# Varying a helical minibinder against OsmC

The starting design is a 94-residue minibinder that lays its fourth helix against a helical surface of osmotically inducible protein OsmC. All structures and binding effects described here come from computation, not experiment.

Target sequence: MTMVRAQMAEQLSMGKREHMEVAFVVGESYEVKVRNHRVVVDQPSGLGGQDTAPTPTELFVASLATCVAFYAGRYLTRHGLSRDGLSVSVEYQMATDRPARVAAVRLTVYAPADLPAERRAALSAVVSHCTVHNSLIQAPSVAIDVV

Starting binder: MTLNEYIDLLKSLFYQIMAVPAGDRERFLRLSNYFLGTLAEFRRELEANGILDLAQEIQDDVDELEQAREEDIEEVLVEIYGELFYAREIIAKQ

The two are predicted to dock like this:
């Protein structure tokens, strides 16, 4: 007990690691718990799921699209512009070669109609440096352990 | 140094700052301070060239970066990086 508590205290004192839990629910459905929020994932019915929530691949693409939207919105607000009409459209393609992966993502940022033309390049530059985009360009290390 | 040369230098410094390894806090802060000084020089050069509205916007960026908490510097630099593209468009119209 004392050793386990000391190891947990040491892990907590490392300080800056973010945490979430993912647990099986039913069928092909899983629940993500992060802070006080919950997200559910599933599969389409044709792939053995219940079609109750997006797939992991859909959430992967959605995380990039929402990150782009977040940076775009903050840019607009910093310059005294409304976010009304701001949206992001995304199309993506799976690889046809190995390994199975998302091969291409195309995002279209629909800026509000009142965005000055001189600010389009600035907006493009800002959204191209969002944290999820950076994480694709400079991929994180990934370690997977089964215990 | 021309206005466009200032923009090119600031873009280069941005990439150098973003390339600083995790844990090299001293280099990150040193390059960020160099960026700040260069940005202030760019603001003065804009004013000297009569581009007063842009000079004021760049002065606001100088003030924001100077006041930024350490954990916020990277985000502020990304916003200023975007402003360098706006600045280039404005300069091209002079």
């Amino acid at each position: 007990m004392t050793m386990v508590r000391a190891q947990m205290a040491e892990q907590l004192s490392m300080g800056k690691r973010e945490h979430m839990e993912v647990a099986f629910v039913v069928g092909e459905s899983y629940e993500v718990k992060v802070r006080n929020h919950r997200v559910v994932v599933d599969q389409p019915s044709g792939l053995g799921g219940q079609d109750t929530a997006p797939t992991p691949t859909e959430l992967f693409v959605a995380s990039l699209a929402t990150c782009v939207a977040f940076y775009a919105g903050r840019y607009l607000t910093r310059h005294g512009l409304s976010r009304d009409g701001l949206s992001v459209s995304v199309e993506y393609q799976m690889a046809t070669d190995r390994p199975a992966r998302v091969a291409a993502v195309r995002l279209t940022v629909y800026a509000p109609a009142d965005l000055p033309a001189e600010r389009r390049a600035a907006l493009s530059a800002v959204v191209s440096h969002c944290t999820v985009h950076n994480s694709l360009i400079q991929a994180p290390s990934v370690a997977i352990d089964v215990v | 140094m021309t206005l466009n040369e200032y923009i090119d230098l600031l873009k280069s410094l941005f990439y150098q700052i973003m390339a600083v390894p995790a844990g090299d806090r001293e280099r990150f802060l040193r390059l960020s301070n160099y960026f700040l000084g260069t940005l202030a020089e760019f603001r003065r050069e804009l004013e000297a060239n009569g581009i007063l509205d842009l000079a004021q916007e760049i002065q606001d960026d100088v003030d924001e970066l100077e006041q930024a908490r350490e954990e916020d510097i990277e985000e502020v630099l990304v916003e200023i990086y975007g402003e360098l593209f706006y600045a280039r468009e404005i300069i091209a119209k002079q």

Along helix 4, the binder's Val78, Tyr81 and Phe85 cover a patch formed by the target's Ala121, Ala122, Ala125, Val126 and His129, with Phe14 joining from helix 1. Further along, binder Tyr86, Glu89, Ile90 and Lys93 gather around target Glu118. Several binder glutamates pair with the target's Arg74, Arg78 and Arg119.

Each trial mutates the best binder so far, called the template, and is compared with it.

## Trial 1: Glu83Ser

What happens when Glu83 in helix 4 shrinks to serine?

Prediction: Affinity is expected to rise, and Glu83Ser enters the template. The glutamate hydrogen-bonds to target Tyr75 and His79 and forms a salt bridge with Arg119, whereas serine holds no lasting contact. Those losses alone cannot explain the gain, but the binder also shifts, so the smaller residue may let it settle more comfortably.

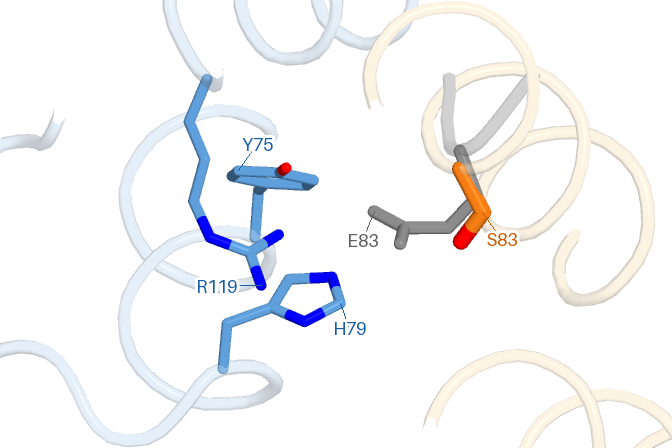
Glu83Ser, with the old side chain in gray, the new one in orange, and target Tyr75, His79 and Arg119 in blue. The close-ups each come from a single predicted structure, whose polar contacts are dashed; some don't hold up in repeat predictions, and the text doesn't count them.

## Trial 2: Glu57Asp

How does aspartate compare with Glu57 in helix 3?

Prediction: It scores below the template and is dropped. The salt bridge to target Arg119 disappears and the binder moves. Aspartate keeps the charge but is one methylene shorter, which suggests that reach matters here.

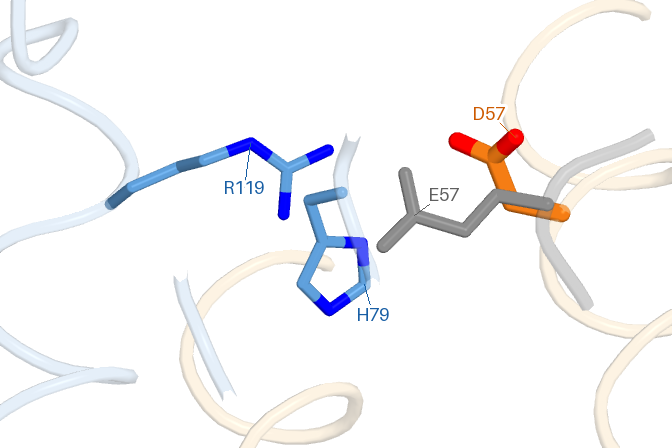
Glu57Asp with target His79 and Arg119.

## Trial 3: Val78Glu

What does glutamate do in place of Val78 in helix 4?

Prediction: The result is a large predicted loss, so valine stays. It rests against target Val126 and His129, while the variant cannot be placed reliably on the target. A likely reason is the cost of stripping water from a charged group to bury it in a largely nonpolar patch.

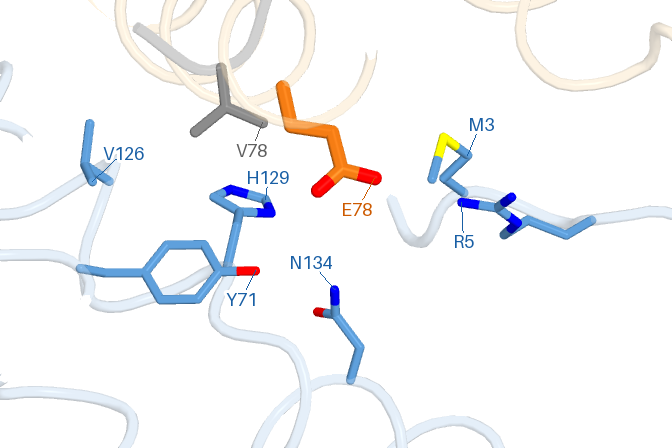
Val78Glu with target residues including Tyr71, Val126 and His129.

## Trial 4: Met18Arg and Leu29Glu

What follows when Met18 in helix 1 becomes arginine and Leu29 in helix 2 becomes glutamate?

Prediction: The pair is expected to enhance affinity, and both mutations are carried forward. Arg18 hydrogen-bonds to target Asn134, where methionine has no stable partner. The binder repositions, and its Tyr15 now touches and hydrogen-bonds to target His129. Position 29 makes no lasting target contact either way. The new helix 1 contacts are a plausible cause, but neither mutation is tested alone.

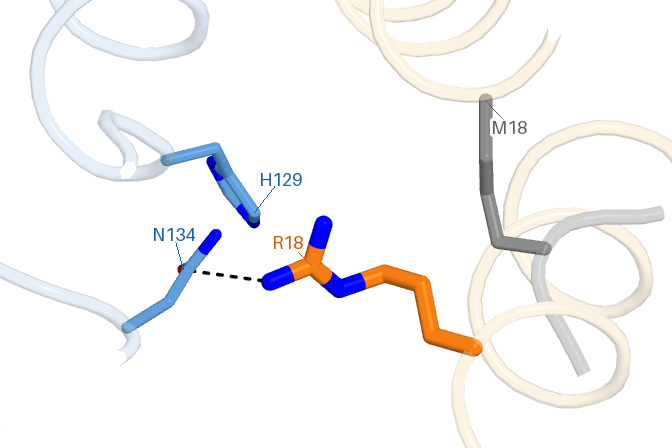
Met18Arg with target His129 and Asn134.

## Trial 5: Glu74Ile and Lys93Asn

What if helix 4 gives up two charges through Glu74Ile and Lys93Asn?

Prediction: Modelled affinity is about the same, and the template stands. Ile74 loses a faint contact with target Asn134, and Asn93 only grazes target Glu118, with which lysine forms a salt bridge. As the binder shifts, its Glu75 gains a hydrogen bond and packing with target Tyr71, while its Tyr15 stops leaning on target His129. These changes may offset one another, or each may matter little.

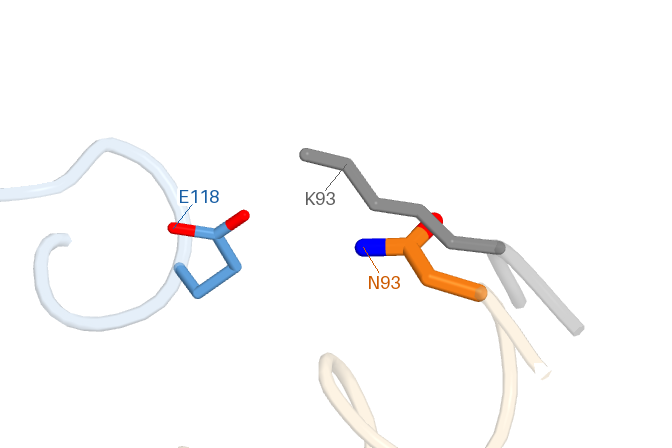
Lys93Asn with target Glu118.

## Trial 6: Glu64Tyr and Phe85Val

How does the binder respond to Glu64Tyr in helix 3 together with Phe85Val in helix 4?

Prediction: The variant scores level with the template and is not kept. Tyr64 lies against target Arg78, replacing a salt bridge. Val85 still meets target Ala121 and Ala122 but no longer reaches Ala125, and binder Tyr15 loses its packing against target His129. The tyrosine might compensate for the smaller valine, though their effects cannot be separated.

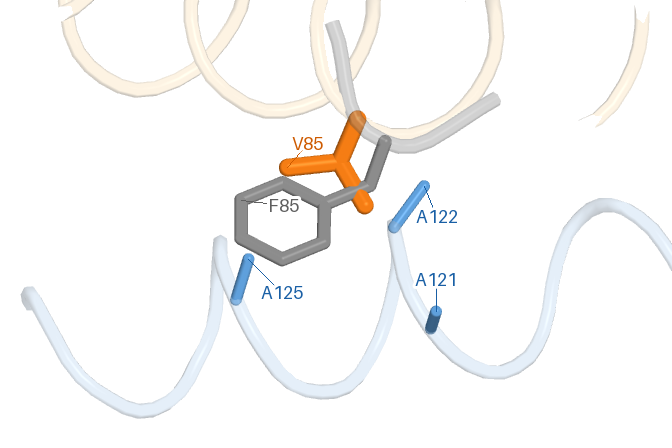
Phe85Val with target Ala121, Ala122 and Ala125.

## Trial 7: Phe14Leu and Tyr86Glu

What comes of replacing two aromatics, with Phe14Leu in helix 1 and Tyr86Glu in helix 4?

Prediction: Computed affinity is far lower, and both mutations are discarded. In the template, Phe14 sits against target His129, and Tyr86 against target Glu118 and Arg119. The variant has no dependable binding arrangement, and this trial alone cannot say which mutation is responsible.

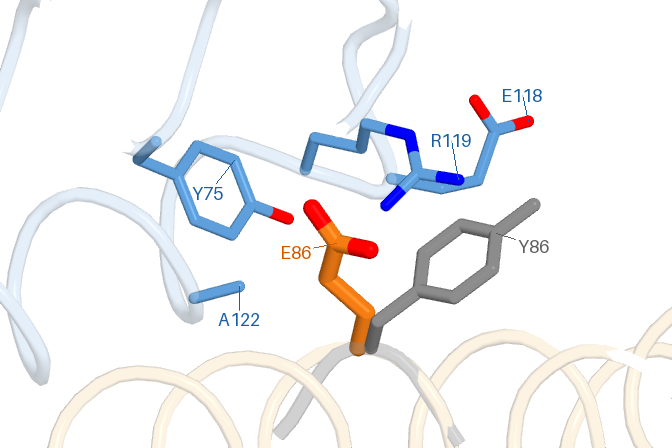
Tyr86Glu, overlaid on the template's pose, with target Tyr75, Glu118, Arg119 and Ala122.

## Trial 8: Glu89Val

What is the effect of valine replacing Glu89, late in helix 4?

Prediction: Little change in affinity is expected, so Glu89 remains. Either side chain touches target Glu118, suggesting that this contact needs no particular charge. The binder shifts, its Glu75 settling against target Arg74 while its Lys93 loses packing with target Glu118.

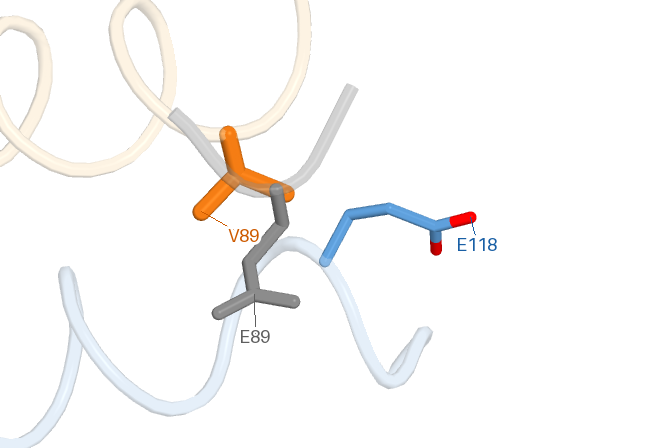
Glu89Val with target Glu118.

## Trial 9: Tyr86Glu

What does Tyr86Glu do by itself?

Prediction: It is expected to reduce affinity sharply, and tyrosine is retained. No reliable complex emerges even with binder Phe14 intact, so this mutation suffices for a large predicted loss. Glutamate removes the broad ring that lies against target Glu118 and Arg119, and its charge may also repel Glu118.

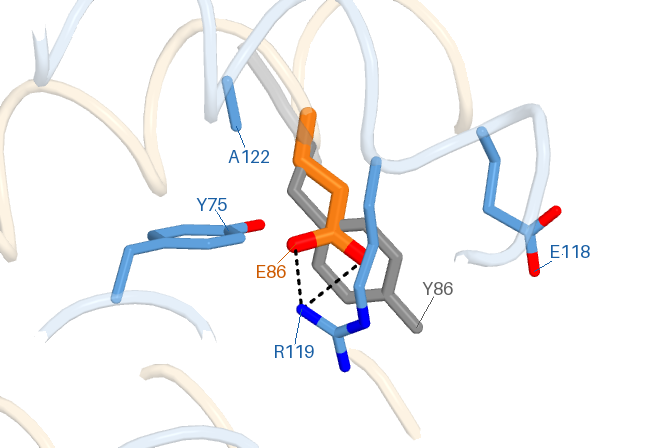
Tyr86Glu with target Tyr75, Glu118, Arg119 and Ala122.

## Trial 10: Arg18Tyr and Tyr86Glu

How does Tyr86Glu fare alongside Arg18Tyr in helix 1?

Prediction: The combination scores far below the template and is set aside. It replaces both the arginine that bonds to target Asn134 and the ring beside target Glu118, and the binder's placement becomes uncertain. Since Tyr86Glu alone brings a large predicted loss, the effect of Tyr18 is unclear, except that it offers no rescue.

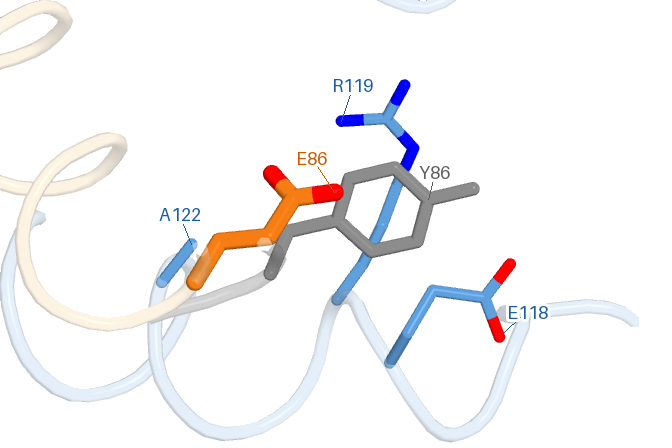
Tyr86Glu with target Glu118, Arg119 and Ala122.

## Trial 11: Lys93Met

What happens when Lys93, at the end of helix 4, becomes methionine?

Prediction: Expected affinity holds steady, as does the template. Methionine is similarly long but uncharged, so it gives up the salt bridge and only brushes target Glu118. That ion pair may be worth little, as is common where water competes for both charges.

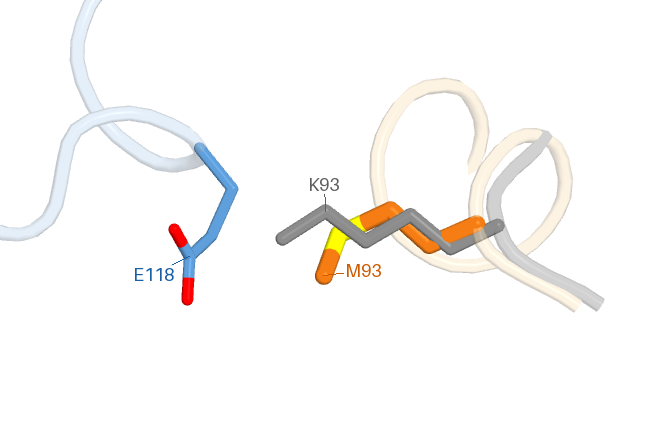
Lys93Met with target Glu118.

## Trial 12: Lys93Ala

And if Lys93 is trimmed to alanine?

Prediction: There is no clear predicted gain or loss, and lysine stays. The binder shifts, and alanine keeps no contact with target Glu118. Together with the asparagine and methionine variants, this suggests that position 93 contributes little.

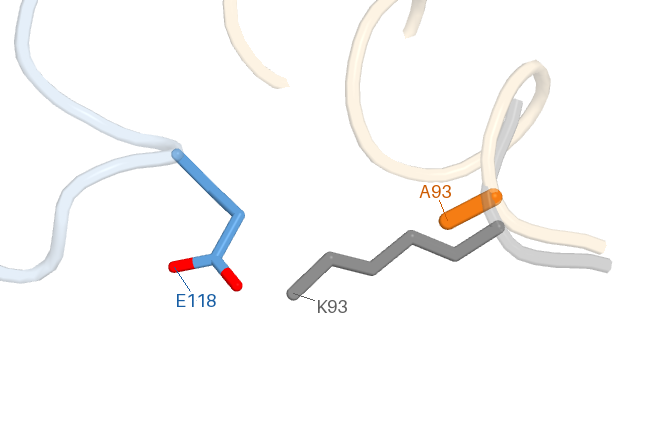
Lys93Ala with target Glu118.

## Trial 13: Glu79Phe

How does phenylalanine compare with Glu79 in helix 4?

Prediction: This mutation brings a predicted gain and joins the template. By this stage Glu79 only rests against target Arg78, without the salt bridge it has in the starting design. Phe79 contacts target Tyr71, Arg74, Tyr75, Arg78 and Val126, although binder Tyr15 loses its packing against target His129. The ring probably suits a pocket lined by tyrosines, a valine and the hydrocarbon stems of arginines.

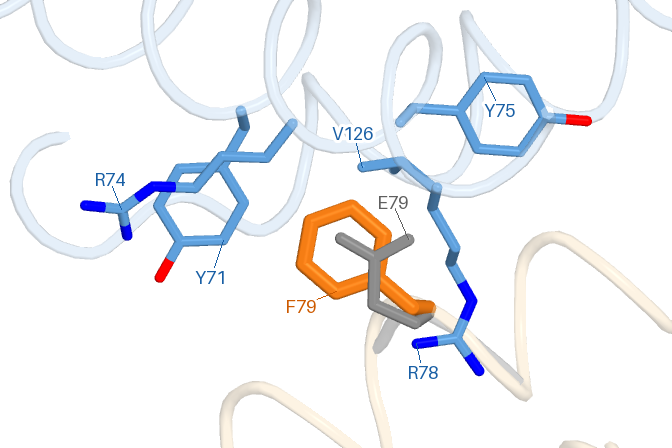
Glu79Phe with target Tyr71, Arg74, Tyr75, Arg78 and Val126.

## Trial 14: Asp24Leu and Glu74Asp

What results from Asp24Leu in a loop combined with Glu74Asp in helix 4?

Prediction: Computed affinity is essentially unchanged, and neither mutation is adopted. Position 24 has no stable target partner before or after, and Asp74 merely skims target Asn134. Binder Ala22 picks up a contact with target Ser13, with no evident net benefit.

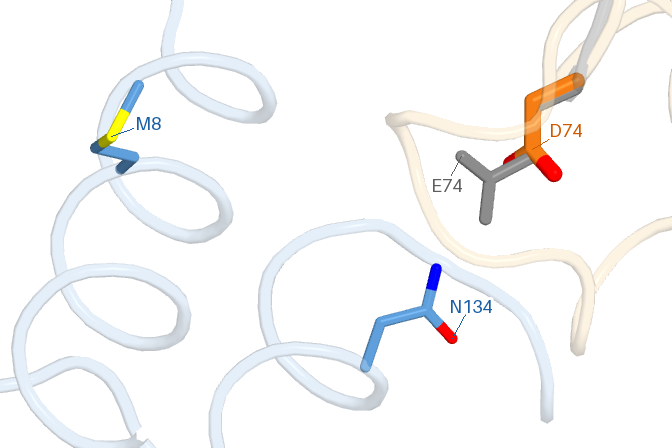
Glu74Asp with target Met8 and Asn134.

## Trial 15: Phe85Leu

What does leucine do in place of Phe85 in helix 4?

Prediction: Modelled affinity is lower, so phenylalanine stays. Both residues touch target Ala121, Ala122 and Ala125, so the contacts do not explain the drop. A flat ring may cover these alanines better. Valine is tolerated here in trial 6, but only in the company of Glu64Tyr, which could mask a cost.

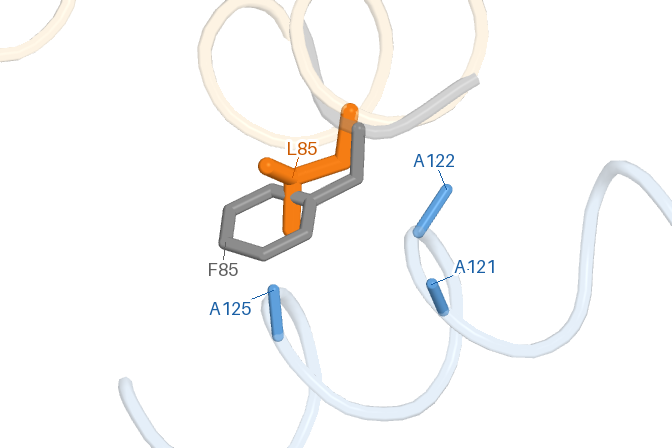
Phe85Leu with target Ala121, Ala122 and Ala125.

## The best design: Met18Arg, Leu29Glu, Glu79Phe and Glu83Ser

The template from trial 13 ranks highest. It scores far above the starting design, and its interface is predicted with confidence.

Final binder: MTLNEYIDLLKSLFYQIRAVPAGDRERFERLSNYFLGTLAEFRRELEANGILDLAQEIQDDVDELEQAREEDIEEVLVFIYGSLFYAREIIAKQ

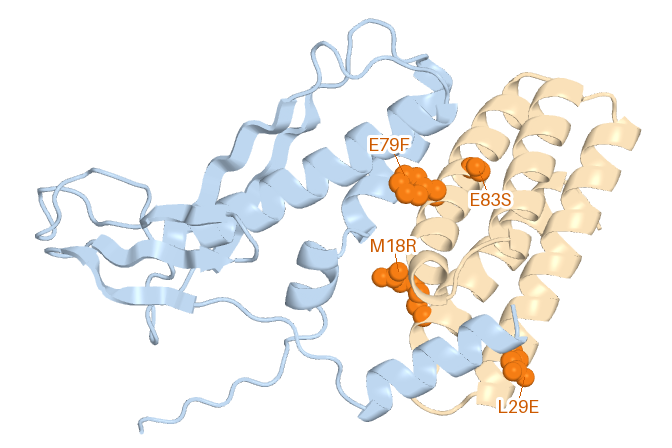
The final complex, with the target in pale blue, the binder in pale orange, and side chains that differ from the start as orange spheres.

## What OsmC wants from a binder

The predictions favor a hydrophobic, largely aromatic face on helix 4. Nonpolar Val78 meets target Val126 and His129, and Phe79 sits among target Tyr71, Tyr75 and the neighboring arginines. Phe85 covers the target's alanine patch, and Tyr86 lies against target Glu118 and Arg119. Binder Phe14, Tyr81 and Ile90 extend this surface, though none is tested individually.

Around that core, the favored design uses long polar side chains: Glu57 reaches target Arg119, Glu64 and Glu75 pair with target Arg78 and Arg74, and Arg18, introduced together with Glu29, bonds to target Asn134. Serine is preferred to glutamate at binder position 83, while positions 74, 89 and 93 tolerate the replacements tried.

The predictions argue most strongly against glutamate at binder positions 78 and 86. They also disfavor shortening Glu57 to aspartate or exchanging Phe85 for leucine.